The target is a CdiI immunity protein domain-containing protein from Actinomycetes, possibly just one domain of it.

Target sequence: MHTQITYLASSYFHQDYDLEADSPLGVVELFRESEEPATAQALAAEITTLLASPDATEDRLAEIWLDEAQAAYDPRRDGVSVRDWLSQVAGALS

Starting minibinder sequence: SEEEEEEKRERLEIRKKIIERLLDRLEKNIDKVPKDEKQDYVLRYAYRVLKLILEGMDEADPEEYKELITDYLELKKIVDEVAAQ

This is the structural model for those sequences.
Amino acid sequence: MHTQITYLASSYFHQDYDLEADSPLGVVELFRESEEPATAQALAAEITTLLASPDATEDRLAEIWLDEAQAAYDPRRDGVSVRDWLSQVAGALS
Amino acid sequence: SEEEEEEKRERLEIRKKIIERLLDRLEKNIDKVPKDEKQDYVLRYAYRVLKLILEGMDEADPEEYKELITDYLELKKIVDEVAAQ
Repeated sequence: MHTQITYLASSYFHQDYDLEADSPLGVVELFRESEEPATAQALAAEITTLLASPDATEDRLAEIWLDEAQAAYDPRRDGVSVRDWLSQVAGALS
Repeated sequence: SEEEEEEKRERLEIRKKIIERLLDRLEKNIDKVPKDEKQDYVLRYAYRVLKLILEGMDEADPEEYKELITDYLELKKIVDEVAAQ
């Protein structure tokens, strides 16, 4: 269970995520502004650990973000791999 | 074990936070949805929220049951309001 990734995906990238902000990274900034610093740090650490895993194939990352975490935003529709998207999220939280 | 109990508690806490935020967003955004689309819109949220509630009930203690039931009743109120339109 990827707890913090699931919270971001399910709670912020819900079916109306485009009403939260002007861009996907804008939604991440809203998360950073709205949540405790410890929560943002935990999310960034969880992403960093996940991306360092030898099992973190693009297919596995898409399964985690879209299927397990139930995000309504699919970065691949913007030409961004799920790996690159998660890296952008971790970068925005640092 | 203590680790299993802590992991269960964390899962339940995150589930509650997700449910509460989704209900808050549904409640705040529903008036922006065209009238002829509101029922489908609410049903898609209800599917996700109910799934989360049911998963929480498998792990809940008595105090958490009350919170989950409260969340269910809030969802039902929104569904009923849309159906009355």

All structures and binding outcomes here are computed predictions, not assay results.

The starting binder is the first template. What happens on changing its arginine 11 to tryptophan, arginine 21 to glutamate and leucine 22 to serine?

Result. Predicted binding is far weaker, with no reliable pose. All three positions lie on helix 1. In the template, Arg11 meets target Met1, Leu22 meets target His14, and Arg21 forms a salt bridge with target Glu20, which a glutamate would probably repel.

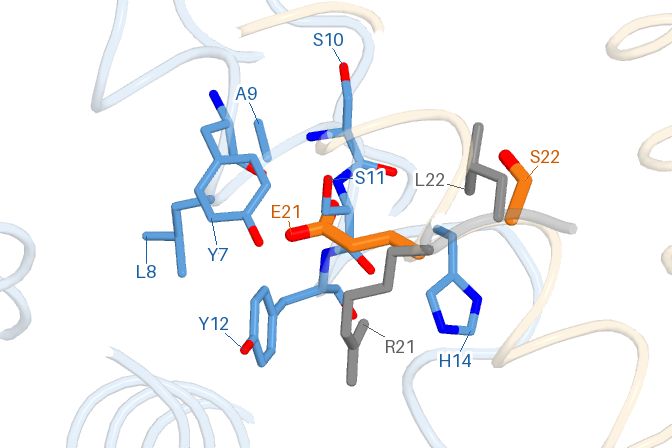
Arginine 21 to glutamate and leucine 22 to serine, overlaid on the template pose near target Ser11, Tyr12 and His14, with old side chains gray, new ones orange and target residues blue. Here and below, any dashes link polar atoms that lie close in one sampled model; only those that persist from model to model count as bonds in the text.

How does a variant fare with lysine 17 to glutamine, isoleucine 18 to serine, arginine 21 to valine and tyrosine 41 to lysine?

Result. Predicted affinity falls sharply, and placement is uncertain. Serine offers little to replace Ile18 against target Thr6, Tyr7 and Ser10, and valine cannot form a salt bridge. Helix 2 also gives up Tyr41, which hydrogen-bonds to target Gln15 and Asp16.

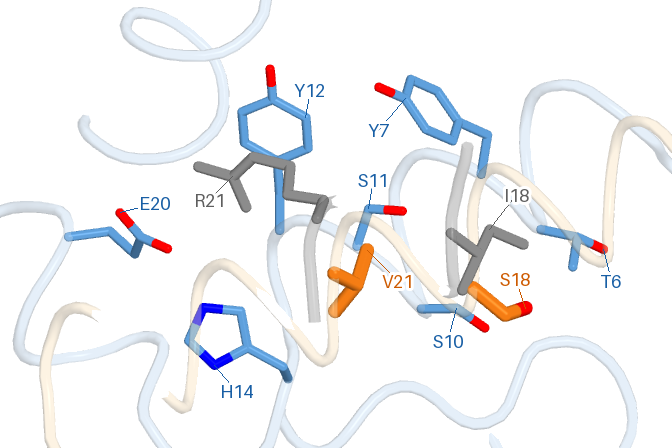
Arginine 21 to valine and isoleucine 18 to serine, overlaid on the template pose near target Tyr7, Ser10 and Glu20.

What follows from isoleucine 14 to valine, lysine 17 to arginine, arginine 25 to lysine and tyrosine 41 to proline?

Result. The calculation strongly disfavors the variant and finds no dependable pose. The helix 1 replacements, facing target Thr3, Tyr7 and Glu20, are conservative. Proline lacks both tyrosine's hydroxyl and a backbone NH and may distort helix 2, though its effect is not isolated.

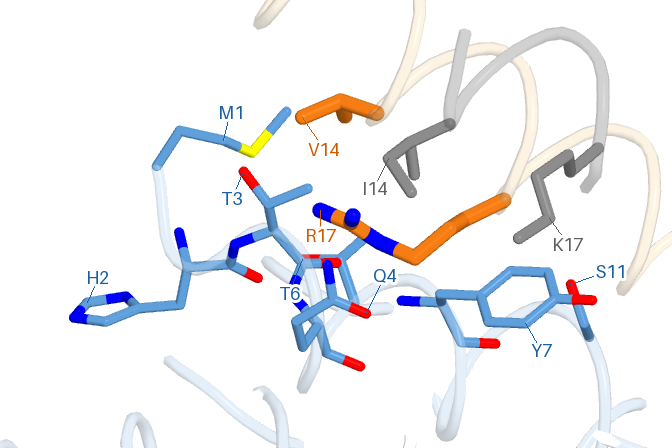
Isoleucine 14 to valine and lysine 17 to arginine, overlaid on the template pose near target Thr3 and Tyr7.

What is the effect of arginine 11 to tyrosine, isoleucine 14 to leucine and leucine 52 to lysine?

Result. Predicted affinity is about unchanged, so the template stays. Leu14 reaches target Thr6 and Tyr7 as well as Thr3, Tyr11 still meets target Met1, and Lys52 on helix 2 only grazes the target. Losses elsewhere, including Arg21's salt bridge, may offset the gains.

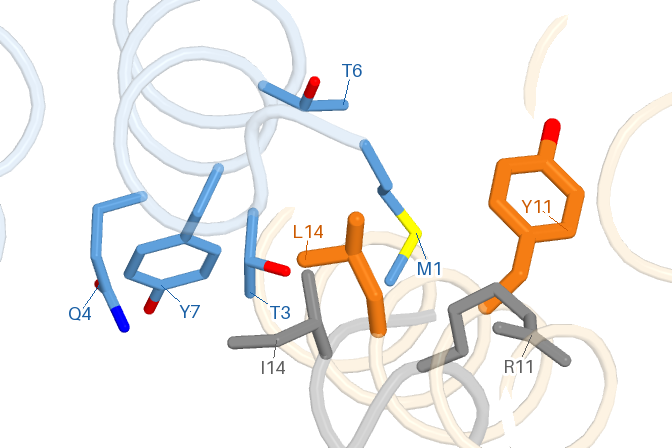
Isoleucine 14 to leucine and arginine 11 to tyrosine, with target Met1, Thr3, Thr6 and Tyr7.

What about isoleucine 14 to leucine, arginine 25 to phenylalanine and glutamate 67 to leucine?

Result. Predicted binding is stronger, and this variant becomes the template. Phe25 gives up a salt bridge but lies against target His14, Asp16, Leu19 and Glu20, suggesting that this patch suits a broad nonpolar ring. Leu14 again widens its contact, while Leu67 on helix 3 makes none that lasts.

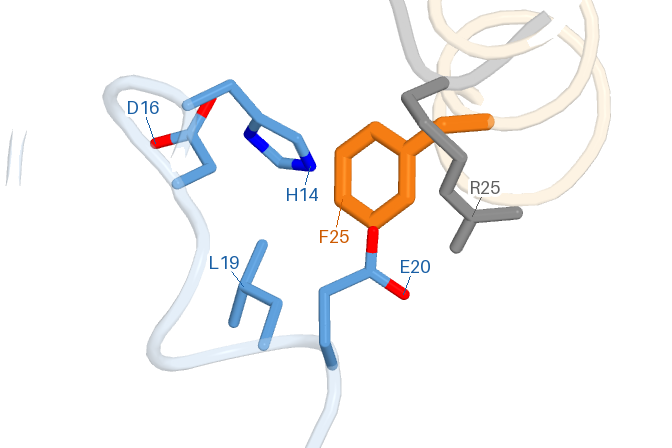
Arginine 25 to phenylalanine, with target His14, Asp16, Leu19 and Glu20.

How does the template respond to lysine 17 to arginine, valine 49 to isoleucine and isoleucine 78 to valine?

Result. The calculation is essentially indifferent, and the template is retained. Arg17 rests against target Tyr7 as lysine does. Positions 49 and 78, on helices 2 and 3, have no lasting target contact.

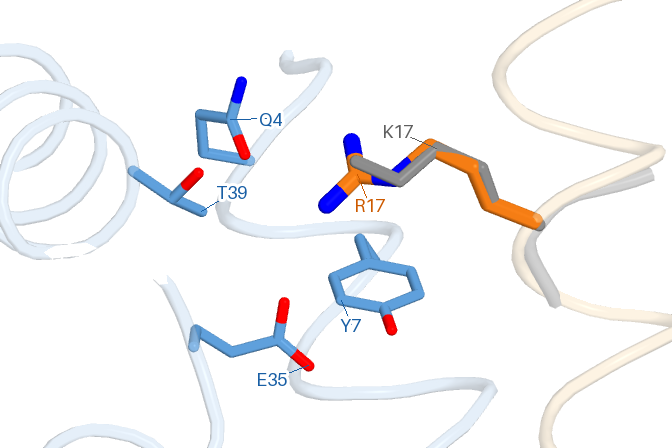
Lysine 17 to arginine, with target Gln4 and Tyr7.

What comes of lysine 17 to arginine, glutamate 27 to glutamine, isoleucine 30 to valine and tyrosine 41 to leucine?

Result. Predicted affinity rises greatly, making this the template. Arg17 now hydrogen-bonds to target Gln4. Leu41 loses tyrosine's bond to target Asp16, but nearby Tyr45 gains one to that residue's backbone. Gln27 and Val30 on helix 1 make no steady contact. Since Arg17 brings no gain in the previous variant, the benefit seems to depend on the accompanying replacements.

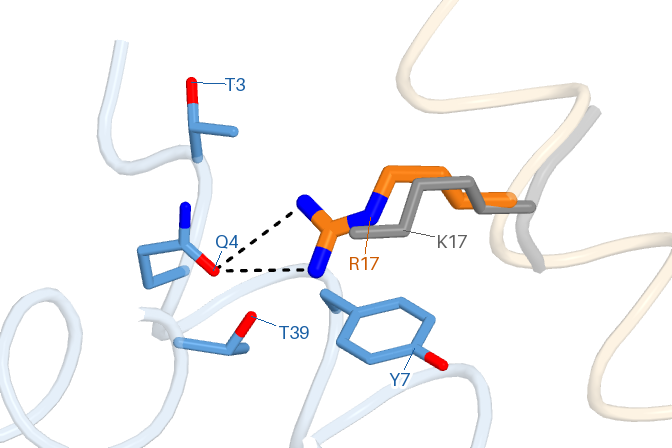
Lysine 17 to arginine, with target Thr3, Gln4 and Tyr7.

What happens with arginine 17 to phenylalanine, arginine 21 to leucine, valine 33 to leucine and arginine 44 to asparagine?

Result. The combination is computed to be highly unfavorable, with no trustworthy pose. It removes the side chains that bond to target Gln4, Tyr12, Glu20 and, from position 44 on helix 2, Asp16. Losing positive charge opposite acidic residues plausibly hurts. Val33, a loop residue touching target Leu19, is also enlarged.

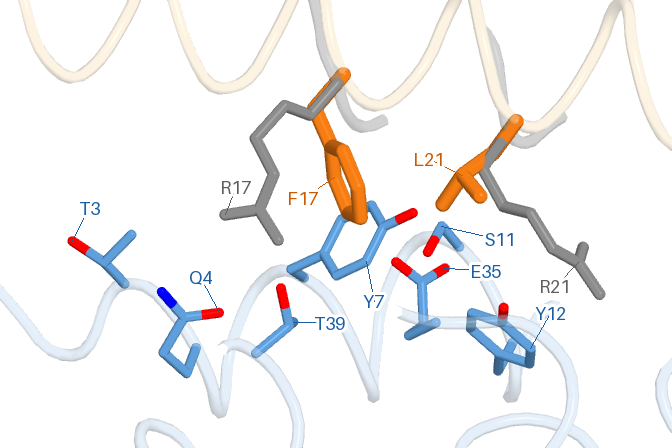
Arginine 21 to leucine and arginine 17 to phenylalanine, overlaid on the template pose near target Gln4, Tyr7 and Tyr12.

How do arginine 17 to serine, leucine 22 to glycine and arginine 48 to histidine fare together?

Result. Predicted binding is much weaker. Ser17 loses the bond to target Gln4, and Gly22 abandons target Ser11 and His14 and may loosen helix 1. His48 on helix 2 preserves the bond to the backbone of target Ser10, but Arg21 and Tyr45 both lose hydrogen bonds.

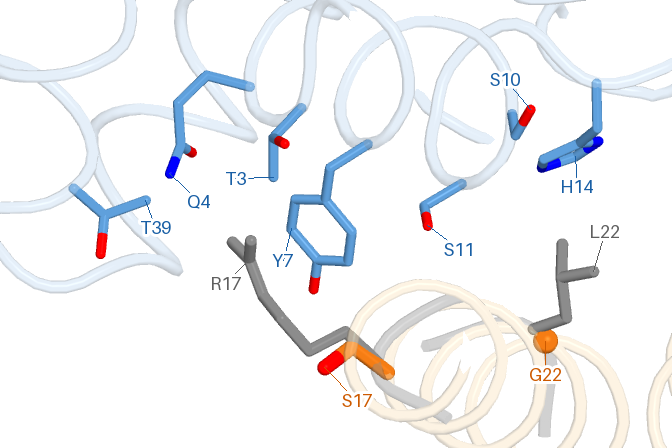
Arginine 17 to serine and leucine 22 to glycine, with target Gln4, Tyr7, Ser11 and His14.

What if the variant carries arginine 17 to glutamate, asparagine 29 to tyrosine, arginine 44 to glutamate and arginine 48 to glutamate?

Result. Predicted affinity drops steeply, and no pose is convincing. These charge reversals probably suit an acidic target poorly, especially at 44, the salt-bridge partner of target Asp16. Tyr29 adds bulk on helix 1, where asparagine only brushes target Leu19 and Glu20.

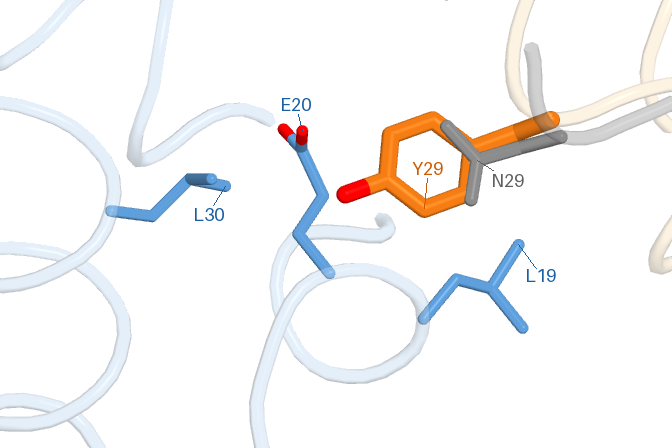
Asparagine 29 to tyrosine, overlaid on the template pose near target Leu19, Glu20 and Leu30.

What is the outcome of arginine 21 to histidine, leucine 43 to glutamine and leucine 67 to lysine?

Result. The variant is strongly disfavored by the calculation. His21 still touches target Ser11 and Tyr12 but loses the Tyr7 contact, the Tyr12 hydrogen bond and the Glu20 salt bridge. The other positions have no steady target contact, so arginine's reach and charge probably matter, although Gln43 and Lys67 could affect the fold.

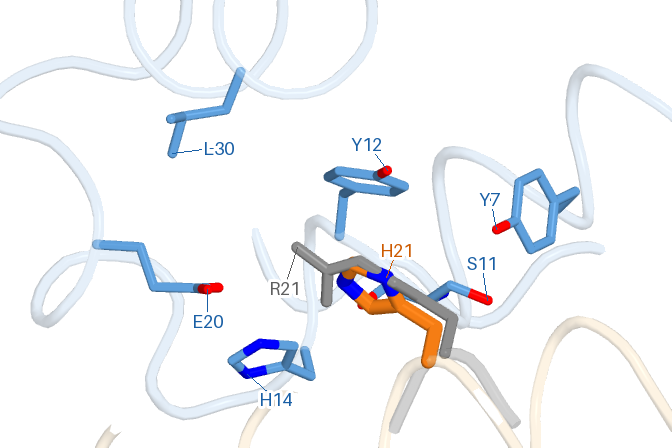
Arginine 21 to histidine, with target Tyr7, Ser11, Tyr12 and Glu20.

What follows from arginine 11 to glutamate, leucine 14 to tyrosine, arginine 17 to methionine and leucine 41 to isoleucine?

Result. Predicted binding weakens greatly, and the binder shifts. Tyr14 keeps target Thr3 but loses Thr6 and Tyr7, perhaps because its ring fits poorly. Met17 touches target Tyr7 without bonding to Gln4. Glu11 loses a faint contact with target Met1, and Ile41 remains peripheral.

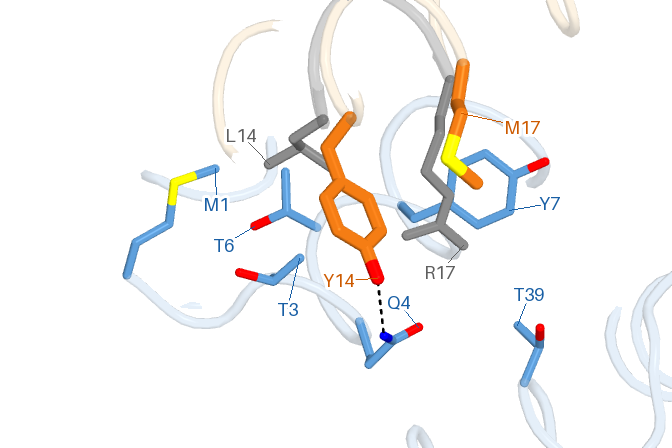
Leucine 14 to tyrosine and arginine 17 to methionine, with target Thr3, Gln4, Thr6 and Tyr7.

What about isoleucine 18 to leucine, phenylalanine 25 to tyrosine, valine 33 to isoleucine and tyrosine 45 to leucine?

Result. These replacements are computed to be very unfavorable, leaving the pose unresolved. Leucine cannot reproduce the side-chain hydrogen bonds of Tyr45, which ties helix 2 to the target's His14–Asp16 loop. The subtler changes, facing target Tyr7 and Leu19, may also contribute.

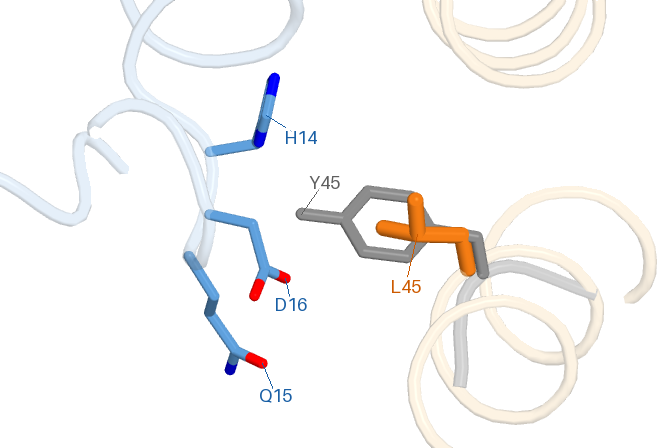
Tyrosine 45 to leucine, overlaid on the template pose near target His14, Gln15 and Asp16.

How does a variant fare with phenylalanine 25 to tyrosine, asparagine 29 to leucine and arginine 48 to asparagine?

Result. Predicted affinity falls. Tyr25 and loop residue Val33 no longer touch target Leu19, and Leu29 only skims it; the added hydroxyl may suit this nonpolar spot poorly. Asn48 bonds to target Gln15 instead of Ser10, while Arg21 and Tyr45 lose hydrogen bonds.

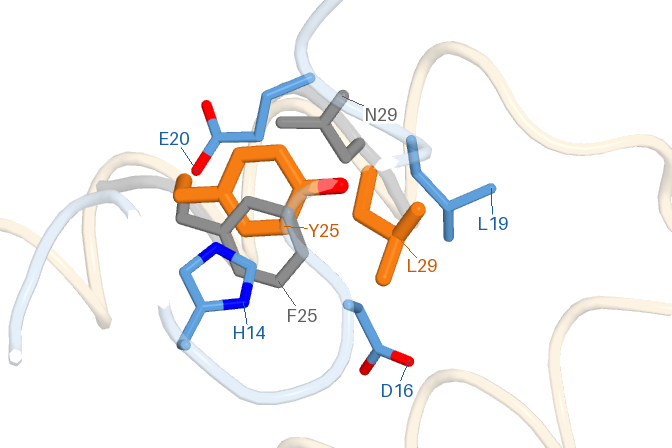
Phenylalanine 25 to tyrosine and asparagine 29 to leucine, with target His14, Leu19 and Glu20.

What comes of leucine 14 to lysine, arginine 21 to glutamine, phenylalanine 25 to serine and arginine 44 to tryptophan?

Result. Predicted binding is far weaker, in a different pose. Lys14 moves to target Leu19, Gln21 to His14 and Asp16, Ser25 to Ser10, and Trp44 to Thr3, Gln4 and Tyr7. These contacts apparently cannot make up for the lost nonpolar side chains and salt bridges.

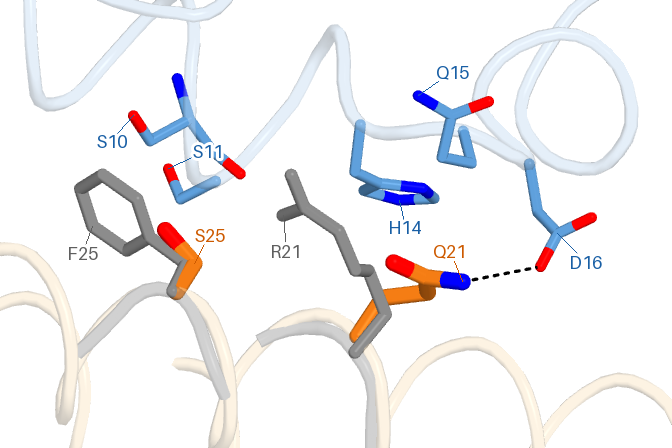
Arginine 21 to glutamine and phenylalanine 25 to serine, with the old binder overlaid on the new pose near target Ser10, His14 and Asp16.

What is the effect of glutamine 39 to lysine, leucine 54 to glutamate and threonine 70 to glutamate?

Result. The calculation favors this variant, which becomes the template. None of these positions, on helices 2 and 3, touches the target steadily before or after, so the contacts do not explain the gain.

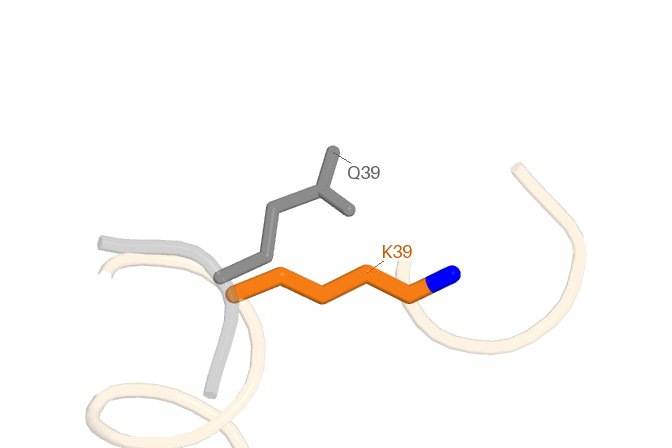
Glutamine 39 to lysine, with no target residue close enough to draw.

What happens with glutamate 7 to alanine, arginine 17 to glycine, isoleucine 18 to tyrosine and arginine 21 to lysine?

Result. Predicted affinity falls a long way, with no settled pose. On helix 1, Glu7 only grazes target Met1, but glycine removes the side chain bonding to target Gln4, and Tyr18 may crowd target Tyr7. Lys21 retains charge without arginine's broad hydrogen-bonding group.

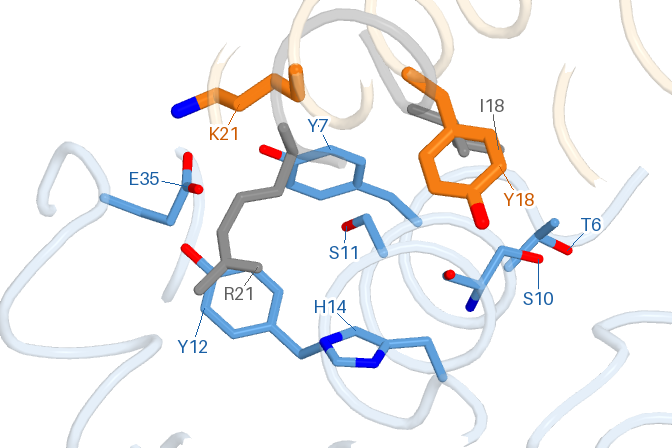
Isoleucine 18 to tyrosine and arginine 21 to lysine, overlaid on the template pose near target Tyr7, Ser11 and Tyr12.

How does the template respond to leucine 14 to alanine, arginine 17 to lysine and arginine 21 to glutamate?

Result. The calculation heavily disfavors the variant and cannot place it reliably. Alanine is probably too short to cover target Thr3, Thr6 and Tyr7, lysine may miss target Gln4, and Glu21 again puts negative charge opposite target Glu20.

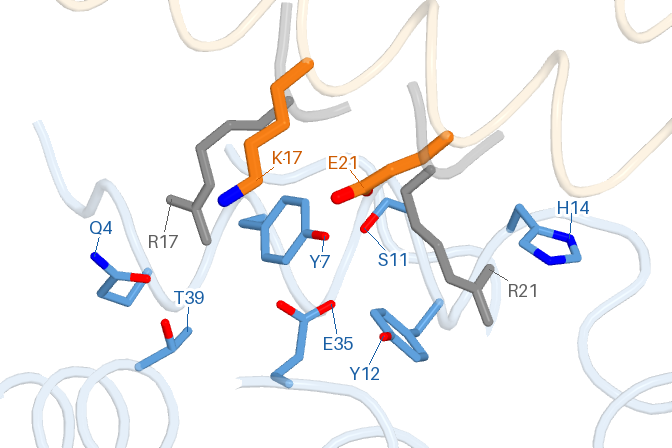
Arginine 21 to glutamate and arginine 17 to lysine, overlaid on the template pose near target Gln4, Tyr7 and Tyr12.

What about isoleucine 18 to tryptophan, asparagine 29 to lysine and valine 33 to tryptophan?

Result. Predicted binding is much weaker, and the pose is uncertain. Ile18 sits against target Tyr7, Ser10 and Ser11, and Val33 against target Leu19; either spot may be too tight for tryptophan. Lys29 replaces a marginal contact, and its part is unclear.

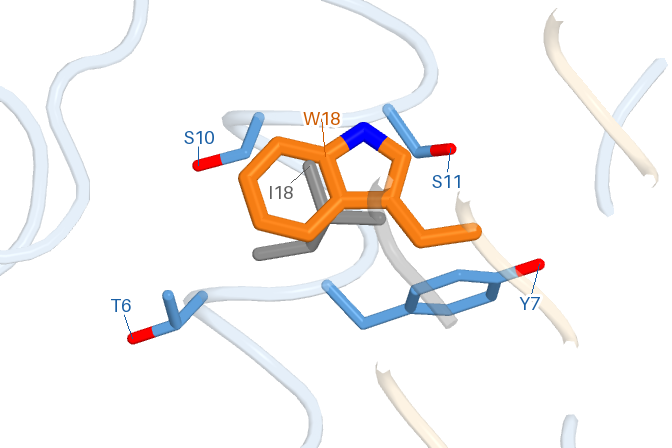
Isoleucine 18 to tryptophan, overlaid on the template pose near target Tyr7, Ser10 and Ser11.

The best design overall is the template completed by Lys39, Glu54 and Glu70, which also carries Leu14, Arg17, Phe25, Gln27, Val30, Leu41 and Leu67. Its predicted binding is far stronger than the starting binder's, and its interface is modelled with confidence.

Final sequence: SEEEEEEKRERLELRKRIIERLLDFLQKNVDKVPKDEKKDLVLRYAYRVLKLIEEGMDEADPEEYKLLIEDYLELKKIVDEVAAQ

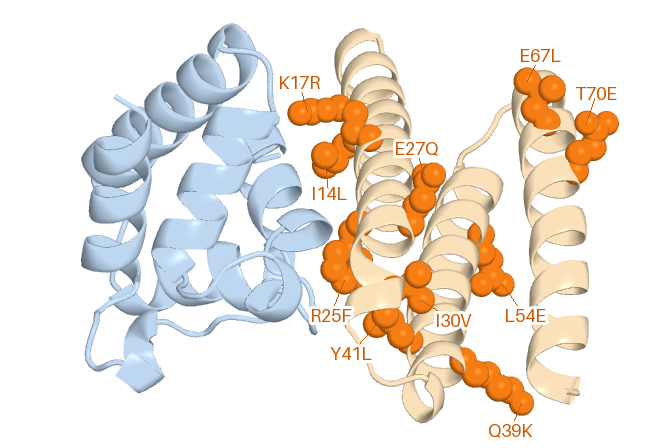
The final complex, with the target pale blue, the binder pale orange and side chains that differ from the start as orange spheres.

Against this target, the predictions favor a binder whose first helix supplies medium-sized nonpolar side chains: Leu14, Ile18 and Leu22 along the target surface from Thr3 to His14. Phe25 covers target His14, Leu19 and Glu20, while Val33 touches Leu19 and Lys32 bonds to its backbone. The favored polar contacts come from Arg17 to target Gln4, Arg21 to target Ser11, Tyr12 and Glu20, Arg44 to target Asp16, and Tyr45 to target His14 and Asp16.

The predictions disfavor variants that replace Arg21, place acidic side chains opposite target Asp16 or Glu20, put large rings at 14 or 18, shrink 14, 18 or 22, or give up Tyr45. Because replacements always come in groups, these preferences for individual positions remain inferences.